# Side-chain preferences of a minibinder against TsaE

A phenylalanine on a strand of the target, the Bacteroidota tRNA threonylcarbamoyladenosine biosynthesis protein TsaE, lay against the sheet of an 82-residue minibinder. All structures and outcomes here were computed, not measured in an assay.

Target sequence: MVLKLTVARETELSMVARKVKAHFSGERIFLLFGAMGVGKTTFVKAMAEAMGVKDIVSSPTFSLVNQYDAPGEGAIFHFDLYRINKVEELLDIGYEEYLYSGNYCFIEWPEKMEGLLPESYVSVVITEQEGGERCFEVQQISSLSNPFLDT

Starting binder: GIFFGKTEDGSLLAFKLLGEHLVTLLGNYDKKENKIVISAIYEFTPEGSKLLYSSDEELTPKEALKIFKKYIKIVEEKIKNQ

That phenylalanine, target F33, shared a nonpolar surface with L117, Y121, V125 and I141, while P147 and F148 reached the binder from the target's tail. Each design was compared with the running best, initially the starting binder. All replacements were in the binder.

## The target's tail and the binder's fourth strand

F4A shortened a first-strand residue that rested on target N146 and F148. For the binder against the target, the prediction was essentially no change from the running best, and the design was not kept. A4 only grazed target S143, N146 and F148, and binder P61 left target P147. The ring appeared dispensable.

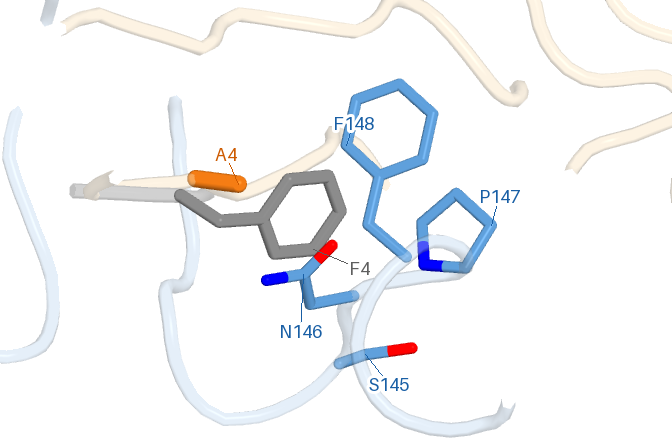
F4A near target N146 and F148, with the old side chain gray, the new one orange and target residues blue. Here and below, any dashes link polar atoms that lie close in one sampled model; some don't hold up in repeat predictions, and the text doesn't count them.

F44V replaced a fourth-strand ring that covered target G34, V125 and T127. Against the target, this variant was predicted to perform worse than the running best. It could not be placed reliably, but valine may have been too short to span that patch.

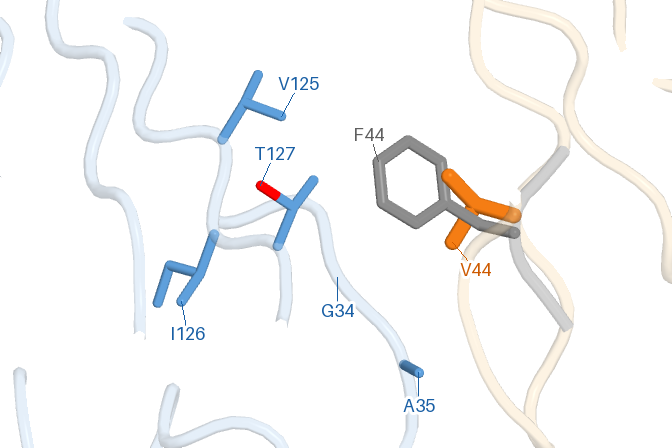
F44V beside target G34, V125 and T127.

L12D/I36V altered binder L12, which lay on target P147, and binder I36, which lay on target F148. Bearing both replacements, the binder was expected to bind far less strongly. Its position was uncertain. A charge beside the proline or a smaller side chain beside the phenylalanine could have loosened the hold on the tail, but the effects were not separated.

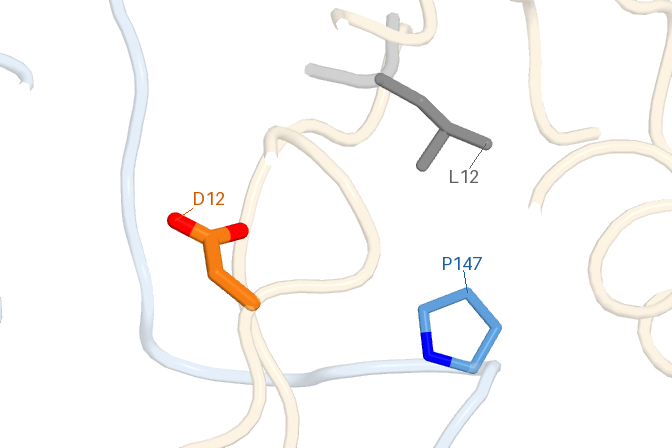
L12D near target P147, with the variant laid onto the earlier design's pose.

F44R put arginine in place of the ring over target G34, V125 and T127. Versus the running best, it was predicted to bind far worse. No dependable pose emerged. Taken with valine, this suggested that the patch suited a broad, uncharged side chain.

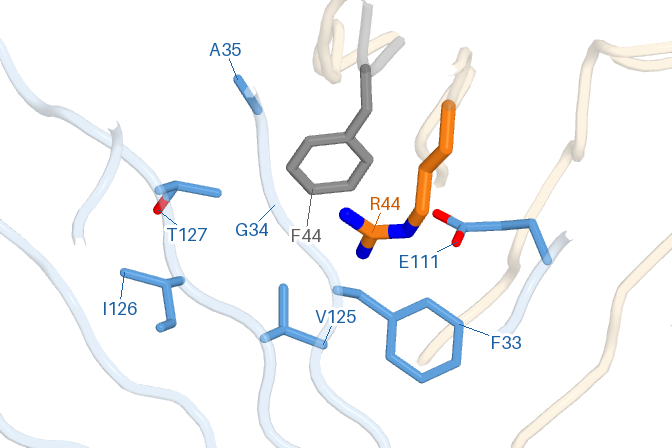
F44R beside target F33, G34, V125 and T127.

## The binder's fifth strand

G48R added a side chain where glycine had only brushed target A35. The computed outcome was a large improvement, and this design became the running best. R48 also made little contact with target A35, and binder P61 lost its contact with target P147. These contacts did not explain the gain.

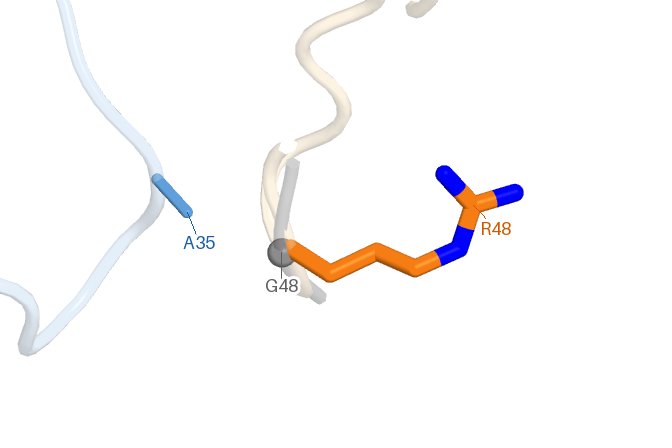
G48R next to target A35.

R48M exchanged that arginine, at the fringe of target A35, for a long, uncharged side chain. The variant was predicted to perform far worse than the running best, so R48 stayed. Its pose was unresolved. Length alone seemed insufficient, and charge or polarity may have mattered.

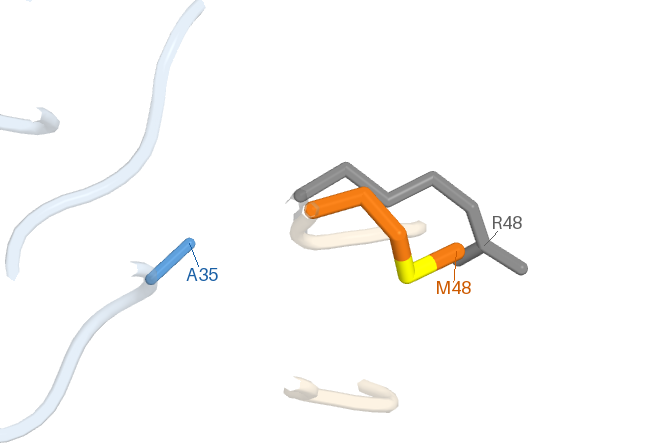
R48M next to target A35.

## Across the face of the binder's sheet

Y29M replaced a third-strand tyrosine that sat against target P147. With this replacement, the binder was expected to bind far less strongly. M29 only skimmed target P147 and D150, although binder A14 and A64 gained contact with target F148. Aromatic rings stack well on proline, and flexible methionine probably could not reproduce that fit.

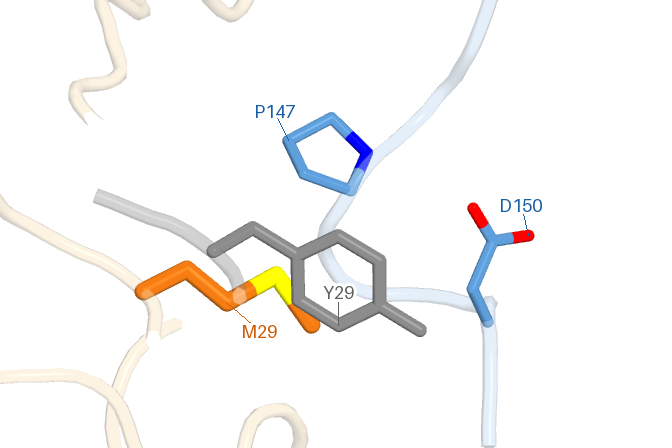
Y29M near target P147 and D150.

G5W placed tryptophan at a first-strand glycine that had scarcely reached target I141 and S143. Versus the running best, its modelled binding was worse. W5 met target L117, P118, E119, Y121, I141 and S143 and hydrogen-bonded to Y121. Binder E8 gained target L144, and binder I36 and P61 gained target P147, but binder F3 lost target L117. The bulky ring may have disturbed the surrounding fit despite the added contacts.

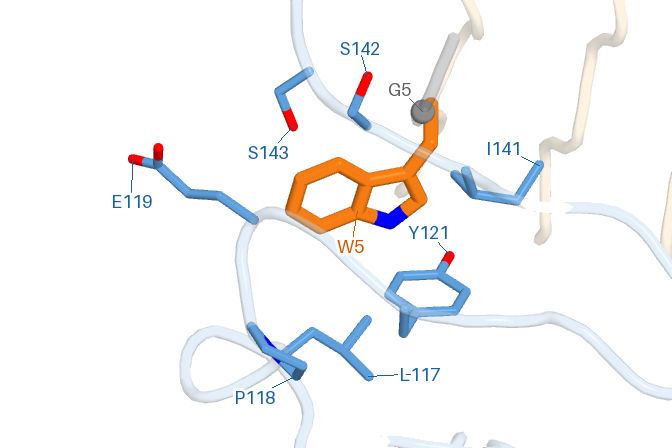
G5W among target L117, Y121 and I141.

F4A/T24L removed the ring lying on target N146 and F148 and replaced a third-strand threonine that had no consistent target contact. The prediction was a large improvement on the running best, and both replacements were carried forward. A4 touched target F148, while L24 settled onto target F33 and V125. Because F4A alone had been neutral, albeit before G48R, the gain probably came from leucine covering this nonpolar surface.

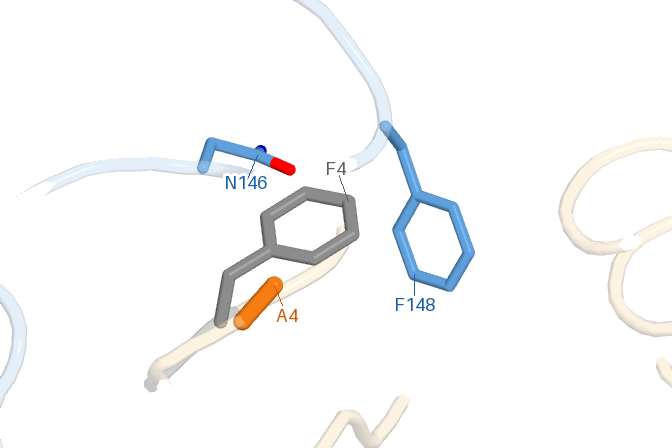
F4A beside target N146 and F148.

L26M/R48H changed a leucine now resting on target V125 and E137, along with the arginine near target A35. The variant was predicted to perform on par with the running best and was not adopted. M26 kept the same partners, and H48 stayed at the edge of target A35. Unless the effects cancelled, both were tolerated. Histidine is mostly neutral, so polarity may have mattered more than charge at binder position 48.

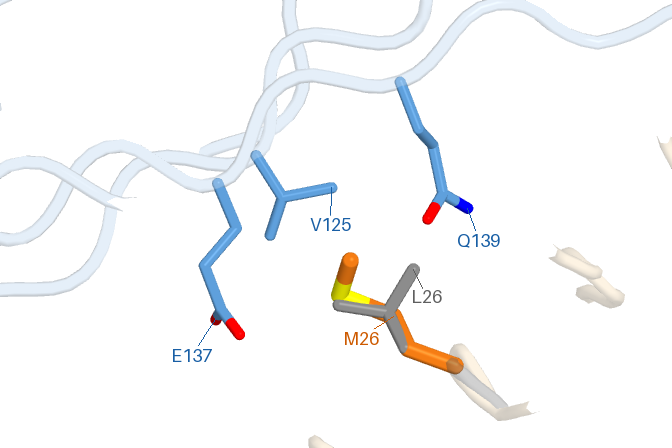
L26M near target V125, E137 and Q139.

T7S removed a methyl group from a first-strand residue lying against target Q140 and I141. Bearing this replacement, the binder was predicted to bind more strongly, and it became the running best. S7 made only light contact with target M1, Q140 and I141. Binder F3 traded target Y121 for E114, and binder L13 left target F33. The smaller residue may have let the strand settle more comfortably, although the contacts gave no clear reason.

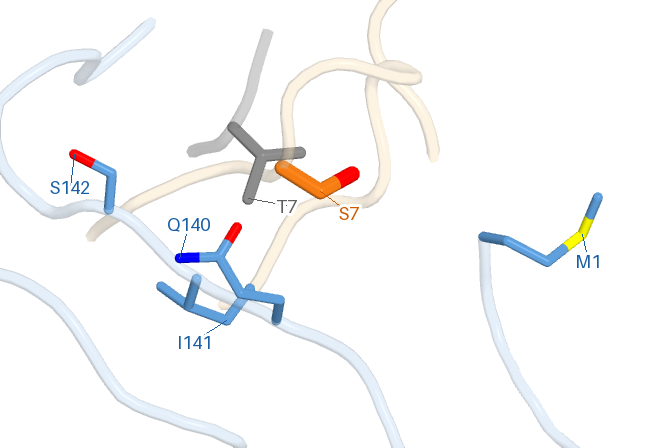
T7S near target M1, Q140 and I141.

L22V/Y42R altered a leucine on target F33 and E111 and a tyrosine on target T127. Versus the running best, the pair was computed to bind worse. V22 kept target E111 but lost F33, R42 still met target T127, and binder L17 gained target E114. Reduced cover of F33 was a plausible cause, though loss of the tyrosine ring could also have contributed.

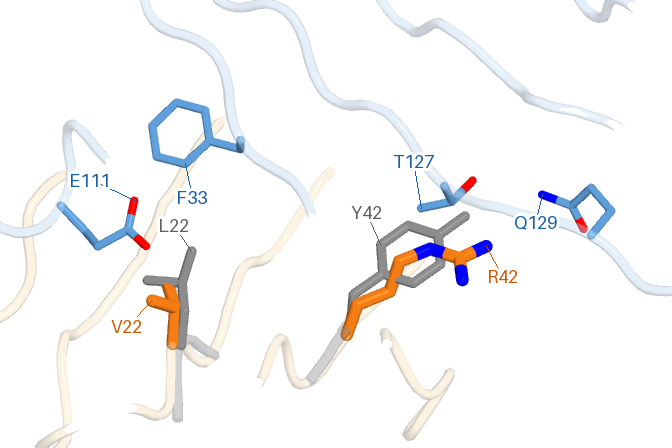
L22V/Y42R with target F33, E111 and T127.

## The binder's first strand

F3K/S7T replaced the ring on target E114 and L117 and restored threonine where serine had grazed target M1, Q140 and I141. The prediction was a regression from the running best. K3 kept the ring's partners, and T7 again pressed on target Q140 and I141. Binder A4 gained target F148, and binder L13 regained target F33. Reversing T7S could have accounted for the decline, leaving lysine's effect uncertain.

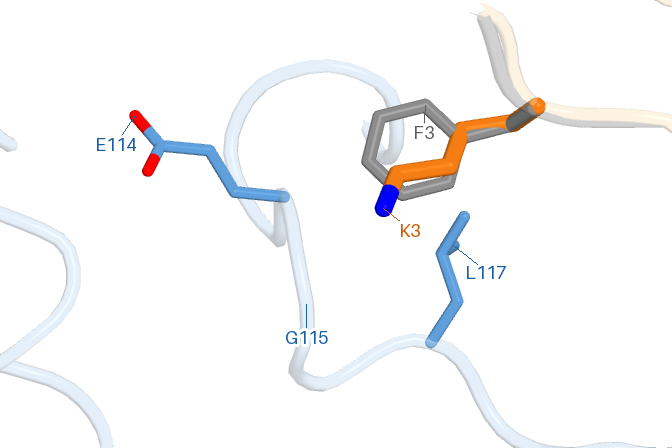
F3K near target E114, G115 and L117.

F3N changed only the ring on target E114 and L117. Against the target, this variant was expected to perform about as well as the running best, which was retained. N3 touched target L117 but no longer E114, suggesting that this position did not require an aromatic residue.

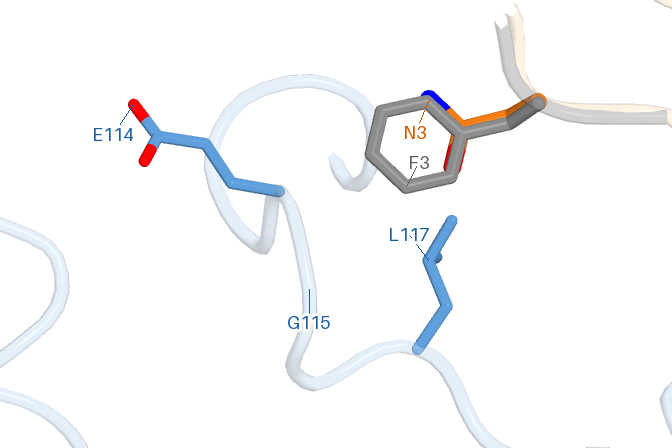
F3N near target E114, G115 and L117.

## The patch at target F33 and V125

L24Q introduced an amide where leucine had covered target F33 and V125. With this replacement, the binder was predicted to bind less strongly. Q24 kept target F33 but lost V125, and its polar end was probably a poor match for the nonpolar surface.

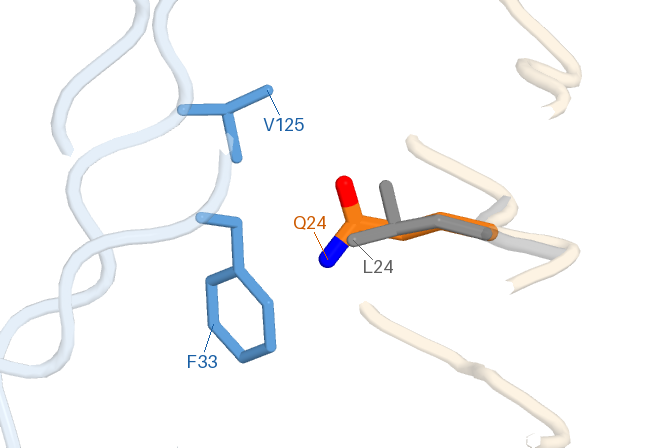
L24Q beside target F33 and V125.

L24Y put a larger, aromatic residue in place of the same leucine on target F33 and V125. Versus the running best, it was predicted to bind worse. Y24 retained both partners and hydrogen-bonded to target S123. Elsewhere, binder L26 lost target V125, binder F3 shifted from target E114 to Y121, and binder A4 and K6 gained target N146 and P147, respectively. The rearrangement suggested crowding that the hydrogen bond did not offset.

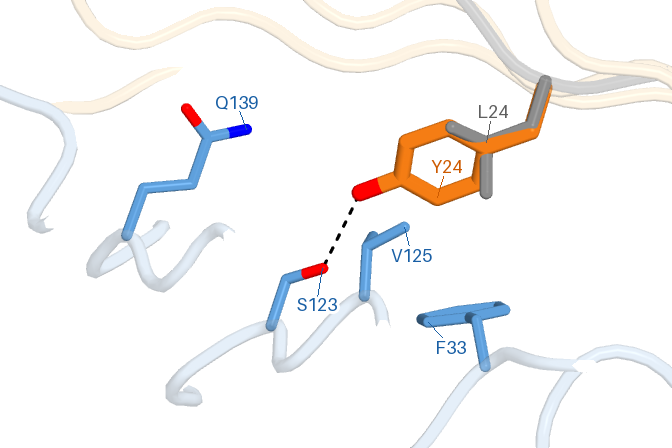
L24Y beside target F33, S123 and V125.

## The whole interface

The best design overall carried F4A/T7S/T24L/G48R. It was predicted to bind far better than the start, and its interface was modelled with confidence.

Final binder: GIFAGKSEDGSLLAFKLLGEHLVLLLGNYDKKENKIVISAIYEFTPERSKLLYSSDEELTPKEALKIFKKYIKIVEEKIKNQ

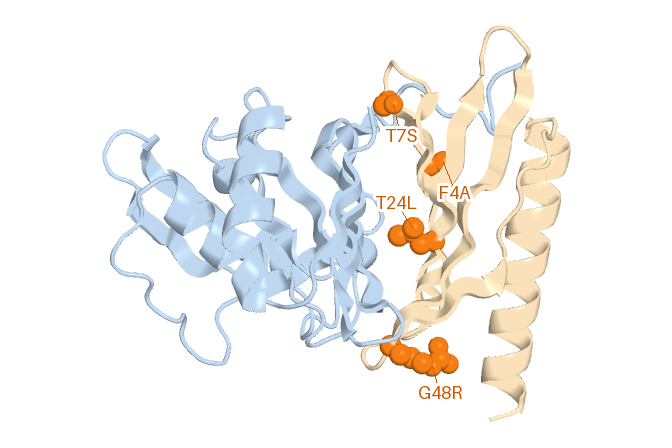
The final complex, with the target pale blue, the binder pale orange and side chains that differ from the start as orange spheres.

The predictions favored a nonpolar binder face over target F33, V125 and T127, with leucine at binder position 24 and phenylalanine at 44. At the target's tail, they favored binder Y29 against target P147. Binder L12/I36 and L22/Y42 also appeared worth keeping, although each was tested only as a pair. Backbone hydrogen bonds from binder K6 to target S142 and from binder P46 to target M36 were present in both the starting and final designs but were not probed.

Elsewhere on the binder, the predictions preferred serine to threonine at position 7 and favored arginine, or possibly histidine, at 48. Positions 3 and 4 did not need their rings. The replacements to avoid were valine or arginine at 44, methionine at 29 or 48, glutamine or tyrosine at 24, and tryptophan at 5. Matching each side chain's size and polarity to its patch appeared to matter more than adding contacts.